Scientist: The target is the Shewanella flagellar chaperone FliT: MSELDSINQLIINLFSEIESIPAENEKSDNLVSNLHELFQKRQLFIEKIINNELSVDEKALREQIDLTNQFSNRAQAISQNRKDLLSIGKSNKRKIQVYKTIDSDR

The starting nanobody, numbered sequentially, is: EVQLVESGGGLVQPGGSLRLSCAASGRLFFAYSMAWFRQAPGQEREFVAGINWNGGNTLYADSVRGRFTNSRDNSKNTLYLQMNSLRAEDTAVYYCAAVAVLFFGEIPDPSNFNYWGQGTLVTVSS

Structure prediction before any mutation:
Amino acid sequence: MSELDSINQLIINLFSEIESIPAENEKSDNLVSNLHELFQKRQLFIEKIINNELSVDEKALREQIDLTNQFSNRAQAISQNRKDLLSIGKSNKRKIQVYKTIDSDR
Amino acid sequence: EVQLVESGGGLVQPGGSLRLSCAASGRLFFAYSMAWFRQAPGQEREFVAGINWNGGNTLYADSVRGRFTNSRDNSKNTLYLQMNSLRAEDTAVYYCAAVAVLFFGEIPDPSNFNYWGQGTLVTVSS
Repeated sequence: MSELDSINQLIINLFSEIESIPAENEKSDNLVSNLHELFQKRQLFIEKIINNELSVDEKALREQIDLTNQFSNRAQAISQNRKDLLSIGKSNKRKIQVYKTIDSDR
Repeated sequence: EVQLVESGGGLVQPGGSLRLSCAASGRLFFAYSMAWFRQAPGQEREFVAGINWNGGNTLYADSVRGRFTNSRDNSKNTLYLQMNSLRAEDTAVYYCAAVAVLFFGEIPDPSNFNYWGQGTLVTVSS
């Protein structure tokens, strides 16, 4: 079983979980952090393949590149949705969070 | 593993244009996301422009948006930076950088890139 296939499935599941909850949910930040960690792990595995530690034909690699593009578009949509929520309906929550950050620096 | 060689730097007057090229050698160029960074004397390396492996998504630093165009030609294993309306503050050594299959959702850090060229100097002076 390919470790890369397992990582891809975890990323897909995590995308679905993030998309199923409101962006202001406290768990959303943790899920996004986990997503970044999985992207980093995936990156290292792909680099092993390219540096010829694992044999992968060019067609299989192009499929991974296409999947990376799909993941990137999906991640971009999540990032934009979180910004939109903060700018439209959650400005009071945003002000409180920014205020806390400023106080911790002092 | 990929080797990168920049070219096209030089001296140009303010308002002028230059086109930088980054020739890549090695296998699987189509699998690399590419970026241009620059470094002025006494400053840290700063992101200029990024382009993913398929050429479809580009990302620009605010300081160059609208003036610089990043593009790639996978059939020639070459990354390009067209620089227009150059200013004195664009004076720097320009570096090409590559990383396998990394998507650009935010401005990338230099530590995200595994392969670097040696740089080409761009001087904008009257």

All structures and binding effects here are computed estimates, with no experimental test behind them.

What does A31→D in the binder's CDR1 do?

Colleague: The starting design is our baseline, and it has no reliable pose, so A31 has no known partners. The candidate ranks lower. Its placement is also uncertain, leaving the drop unexplained.

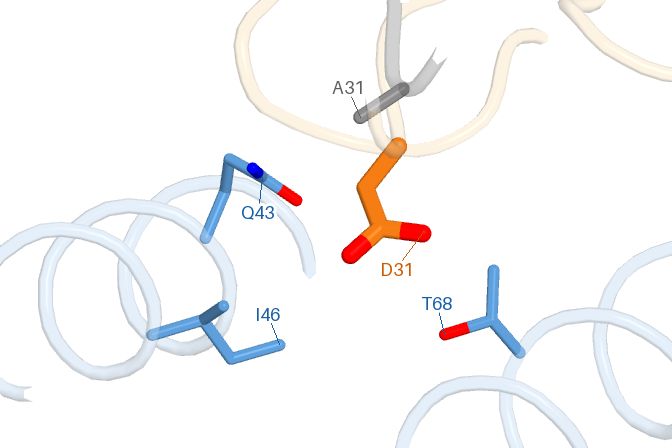
A31→D near target Q43, I46 and T68, with the old binder overlaid on the new pose; close-ups show old side chains in gray, new ones in orange and target residues in blue. Throughout, dashed lines are the polar contacts of just the one model drawn; some don't hold up in repeat predictions, and the text doesn't count them.

Scientist: What about L28→R/F30→I, in the same loop?

Colleague: Neither original residue has contacts we can trust. The pair gives a poorer predicted binder, still without a settled pose. It adds a charge and removes an aromatic ring, but those effects can't be separated.

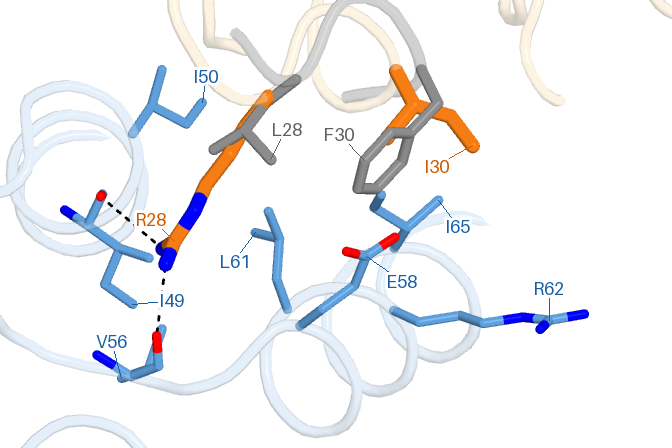
L28→R/F30→I with target I50, E58, L61 and I65.

Scientist: And F30→S/N54→S, spanning CDR1 and CDR2?

Colleague: Two residues with unknown partners become small serines. This is predicted to be damaging, and no dependable interface emerges to show why.

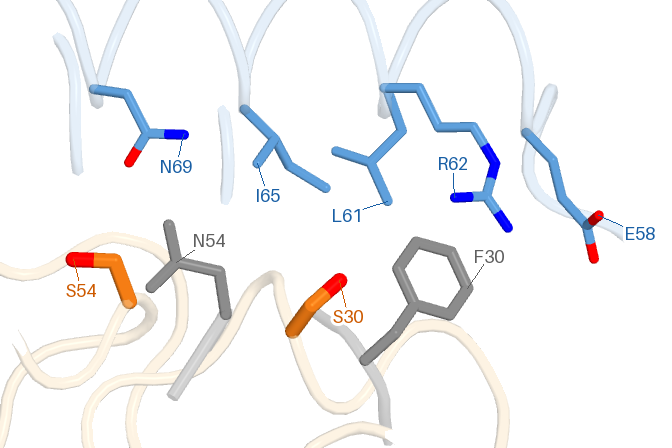
F30→S/N54→S with target L61, R62, I65 and N69.

Scientist: How does F30→K/N54→Q/V99→L fare?

Colleague: That changes one residue in each CDR, none reliably placed against the target. It ranks below the baseline. With the pose still unresolved, no single mutation can be blamed.

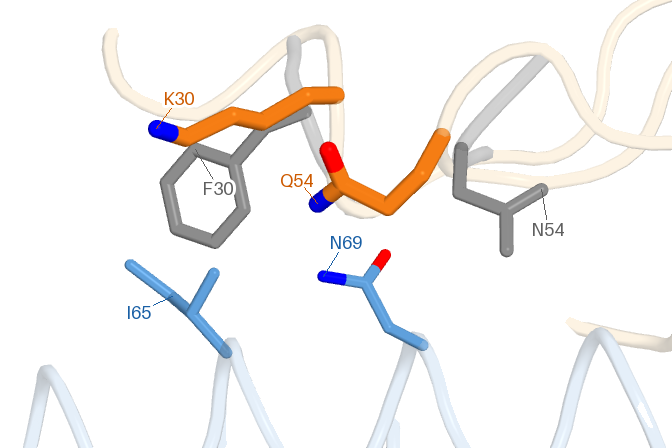
F30→K and N54→Q near target I65 and N69, with the old binder overlaid on the new pose.

Scientist: Suppose we take R27→N/A100→N?

Colleague: CDR1 loses a charge and CDR3 gains a polar group, again where contacts are unknown. The result is a poorer predicted binder, too uncertainly docked to interpret. The starting design remains the baseline.

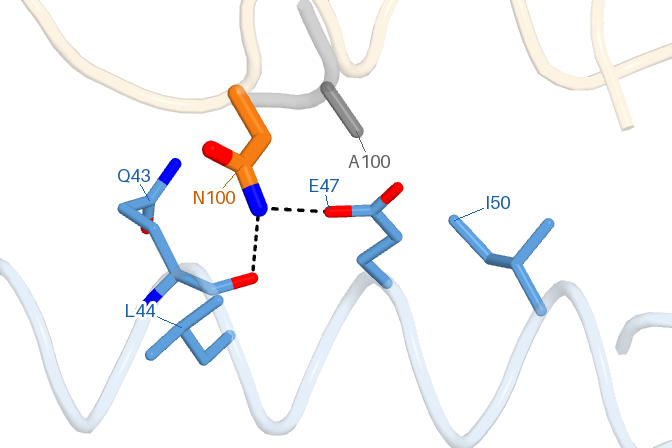
A100→N with target Q43, L44, E47 and I50.

Scientist: What happens with W53→Y/L102→K?

Colleague: W53 is in CDR2 and L102 in CDR3, both without established partners. The candidate ranks higher and becomes the baseline. A credible pose appears: Y53 lies against target I65 and T68 and hydrogen-bonds to N69, while K102 rests on target Q43. Both new side chains combine a packing surface with a polar tip, which may suit this partly polar face, though their shares are unclear.

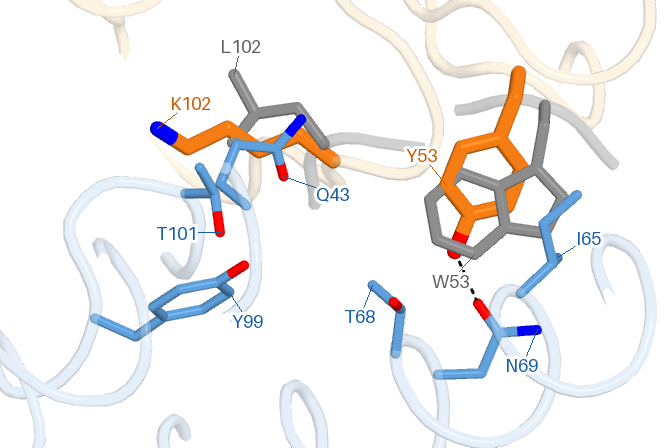
W53→Y/L102→K with target Q43, I65, T68 and N69.

Scientist: Then Y53→S, keeping a hydroxyl but dropping the ring?

Colleague: The tyrosine covers target I65 and T68 and bonds to N69. Shrinking it is predicted to be damaging. Serine only grazes I65, and the binder shifts, gaining some contacts and losing others. The ring probably provides both packing and the reach that the hydroxyl needs.

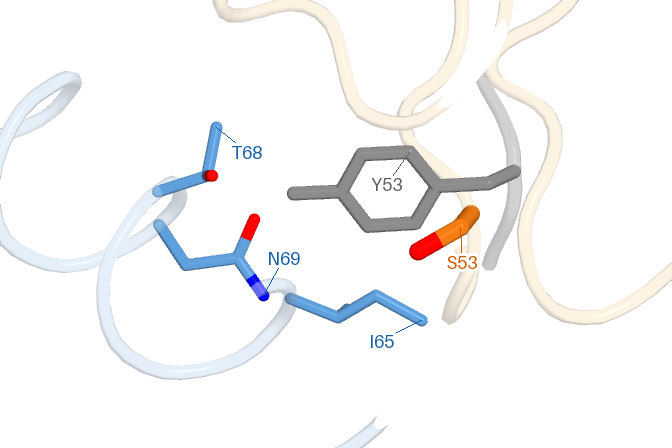
Y53→S with target I65, T68 and N69.

Scientist: What about A100→L in CDR3?

Colleague: A100 hydrogen-bonds to target Q43 through its backbone. The leucine version ranks lower. It keeps that bond and adds packing on target I46 and I50, but the pose moves: binder L28 leaves target V56, and binder A31 and V101 leave L61. Fitting leucine here may cost more elsewhere than it gains locally.

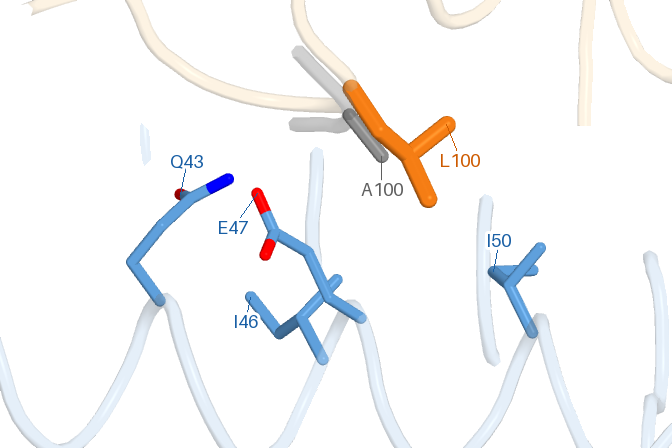
A100→L with target Q43, I46, E47 and I50.

Scientist: How does L28→Y/G56→D/F103→I compare?

Colleague: Binder L28 touches target V56 and L61, G56 has no consistent partner, and F103 only skims target T68, N69, S72 and I102. This is a far better predicted binder, and all three mutations enter the baseline. Y28 packs against target I50 and L61, I103 settles on F39, F71 and S72, and D56 makes no lasting contact.

Scientist: Does the rest of the binder move?

Colleague: Yes. Binder R27 gains a hydrogen bond to target N52, F30 reaches L61, and A31 trades L61 for I50. Binder Y53 loses T68 and its bond to N69. Better seating on two hydrophobic patches plausibly explains the gain, but this candidate can't divide the credit.

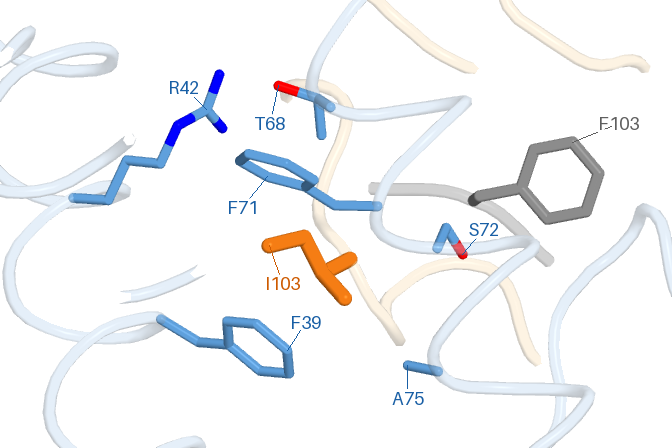
F103→I near target F39, F71 and S72, with the old binder overlaid on the new pose.

Scientist: And E106→Y, further along CDR3?

Colleague: E106 leans on target I102. The swap is predicted to be tolerated, ranking about level, so the baseline keeps glutamate. Y106 makes a backbone-to-backbone hydrogen bond with that same residue. Such a bond needs no particular side chain, which suggests the ring adds little.

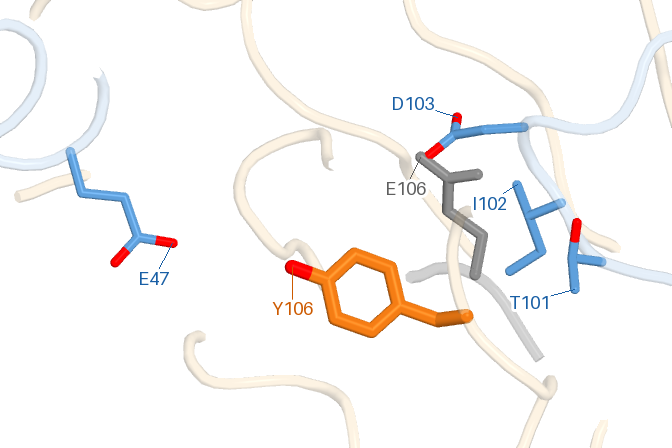
E106→Y with target T101, I102 and D103.

Scientist: What comes of R27→Y/F30→M/V101→Q?

Colleague: R27 hydrogen-bonds to target N52, and F30 lies across E58, L61 and R62. V101 packs against target I65 and T68, with its backbone bonded to Q43. Replacing all three ranks far lower, and the model no longer finds a convincing pose. Several anchors are disturbed at once, so any of them could be responsible.

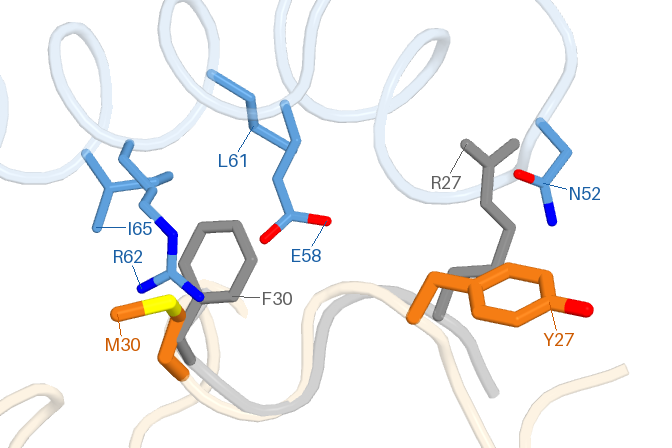
R27→Y and F30→M near target N52, E58, L61 and R62, with the variant overlaid on the baseline pose.

Scientist: What if we reverse one earlier mutation alone, with I103→F?

Colleague: I103 sits against target F39, F71 and S72. Restoring phenylalanine is predicted to be severely damaging. It touches the same three residues, but neighboring binder F104 loses target A75. The larger ring may fit poorly and displace its neighbor. This isolates isoleucine as important in the current baseline.

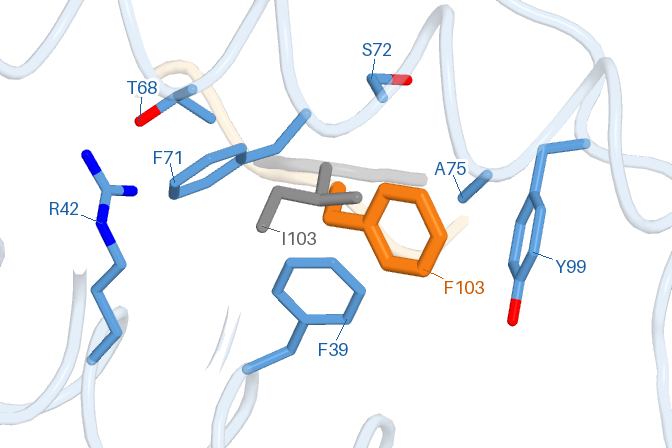
I103→F with target F39, F71, S72 and A75.

Scientist: And Y28→L/Y53→W/K102→P together?

Colleague: Y28 contacts target I50 and L61, and K102 contacts Q43. Y53 now packs on target I65, D66 and N69, hydrogen-bonding to D66. The candidate is a much poorer predicted binder. L28 touches I50 and V56, W53 retains only I65, and P102 merely brushes Q43, T68 and S72. The pose shifts, pulling binder A31 off I50 and I65, while the backbone bond to Q43 passes from binder V101 to A100. The losses probably add up.

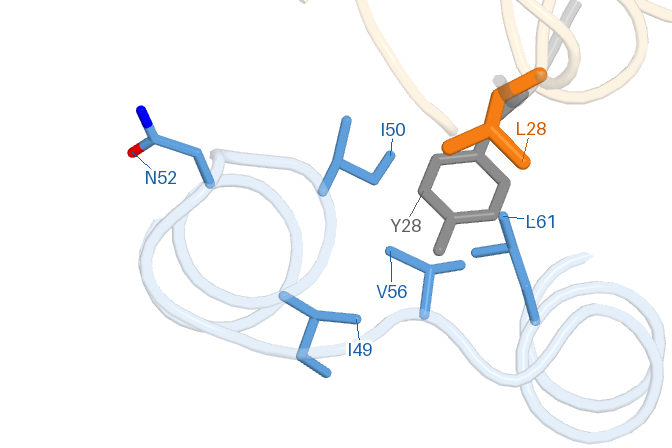
Y28→L with target I50, V56 and L61.

Scientist: How does A31→D behave on this baseline?

Colleague: Here A31 nestles against target I50 and I65. Aspartate ranks far lower, and no trustworthy pose remains. A charged group between two isoleucines would likely shed water without finding a polar partner. That is consistent with its earlier drop, although no contacts could be assigned then.

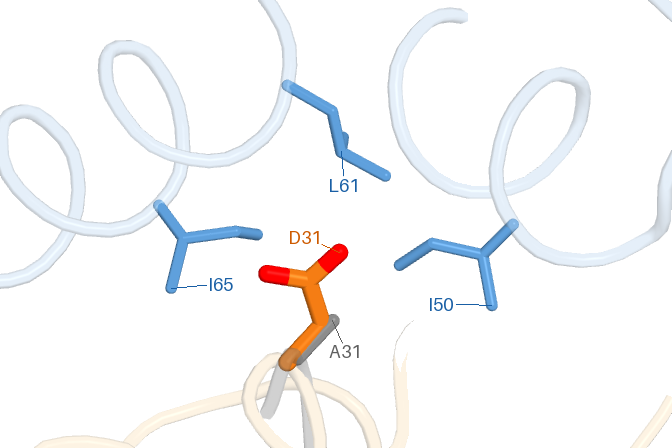
A31→D near target I50, L61 and I65, with the variant overlaid on the baseline pose.

Scientist: What about N52→K in the binder's CDR2?

Colleague: That asparagine rests against target D103. Lysine is predicted to be damaging. It loses D103 and makes only glancing contact with target N69 as the pose shifts. Opposite charges might suggest a salt bridge, but none appears, perhaps because the longer chain fits badly.

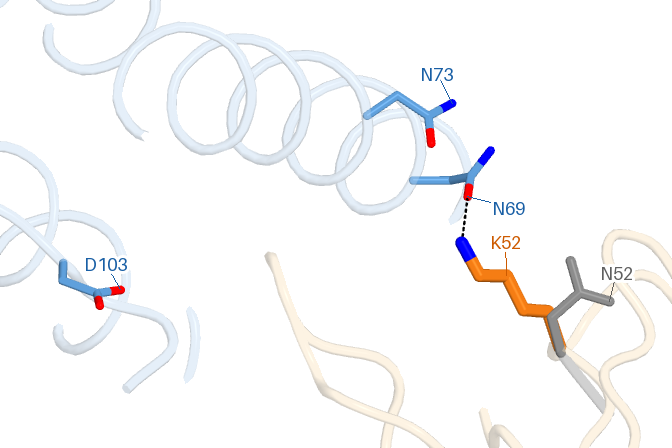
Binder N52→K with target N69, N73 and D103.

Scientist: And K102→P by itself?

Colleague: K102 lies along target Q43. With proline, the candidate is a poorer predicted binder. P102 hardly reaches Q43 or T68, and binder V101 loses target I65, although binder A100 gains a backbone bond to Q43. Proline's short, rigid ring may both reduce contact and reshape the loop.

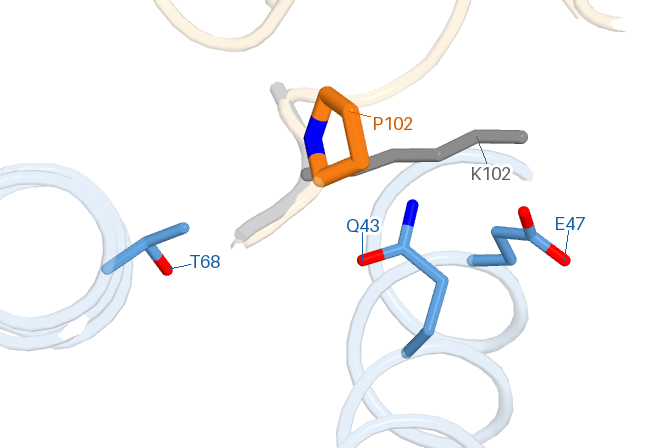
K102→P with target Q43, E47 and T68.

Scientist: What does Y53→W do alone?

Colleague: Y53 touches target I65, D66 and N69, with a hydrogen bond to D66. Tryptophan ranks lower. It still packs on I65 and D66, and binder I103 picks up T68, but the hydrogen bond and the N69 contact disappear. Taken with the serine result, this suggests the site favors a ring and a hydroxyl together.

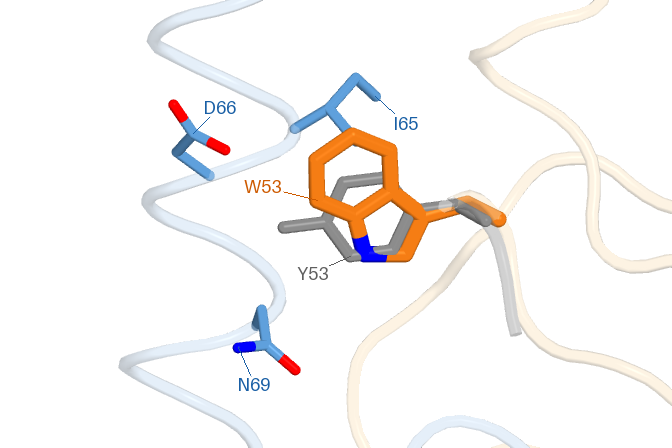
Y53→W with target I65, D66 and N69.

Scientist: How about N52→R on the binder?

Colleague: Again, the asparagine's partner is target D103. This too falls below the baseline. Arginine loses that contact and only skirts target N69 and S72. As with lysine, a long positive side chain seems less suitable than the compact, neutral amide.

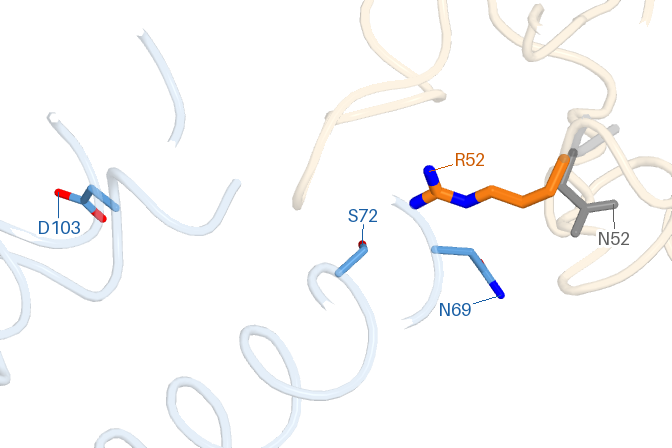
Binder N52→R with target N69, S72 and D103.

Scientist: And A100→I?

Colleague: In this baseline, A100 makes only faint contact with target Q43, E47 and I50. The mutation is predicted to be advantageous and is kept. I100 packs against E47 and I50, apparently filling space that alanine leaves open. Leucine ranked lower here, so isoleucine's branching near the backbone may matter. However, leucine went into an earlier baseline with a different pose, so shape is not the only possible explanation.

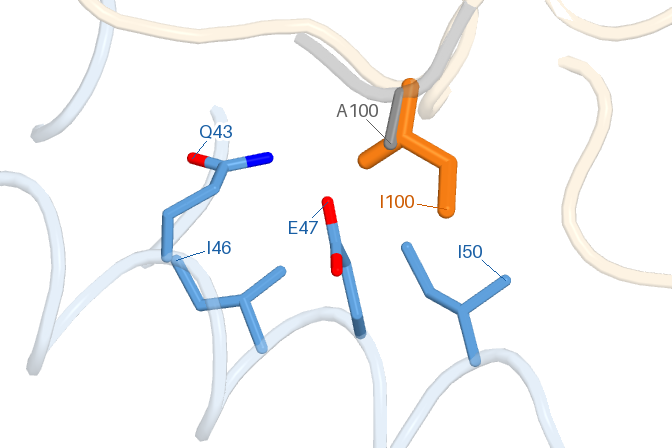
A100→I with target Q43, I46, E47 and I50.

Scientist: Which design comes out best overall?

Colleague: That one, carrying L28→Y/W53→Y/G56→D/A100→I/L102→K/F103→I. It ranks far above the start and has a confidently predicted interface.

Its sequence is: EVQLVESGGGLVQPGGSLRLSCAASGRYFFAYSMAWFRQAPGQEREFVAGINYNGDNTLYADSVRGRFTNSRDNSKNTLYLQMNSLRAEDTAVYYCAAVIVKIFGEIPDPSNFNYWGQGTLVTVSS

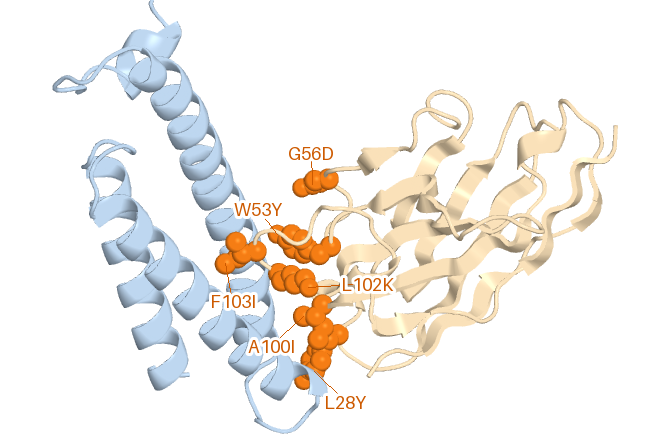
The final complex, with the target in pale blue, the binder in pale orange and side chains that differ from the start as orange spheres.

Scientist: So what does this target want from a binder?

Colleague: The predictions favor closely fitted hydrophobic side chains on two helical patches. Around target I50, L61 and I65, the binder uses aromatic Y28, F30 and Y32, a small nonpolar A31, and branched I100 and V101. On the other patch, binder I103 meets target F39, F71 and S72, while F104 covers H36, F39, A75 and Q76.

Polar groups complete the fit. Binder Y53 packs on target I65 and hydrogen-bonds to D66, R27 bonds to target N52, and target Q43 takes both a backbone bond from V101 and packing from K102. The best single-mutation support is for tyrosine at binder position 53 and isoleucine at 100 and 103. Binder positions 27, 28, 30 and 101 change only in combinations, so their individual needs are less certain.

In the binder, the predictions disfavor aspartate at 31, long positive side chains at 52, serine or tryptophan at 53, proline at 102 and phenylalanine at 103. Added bulk appears to help only where it fits without unseating neighboring contacts.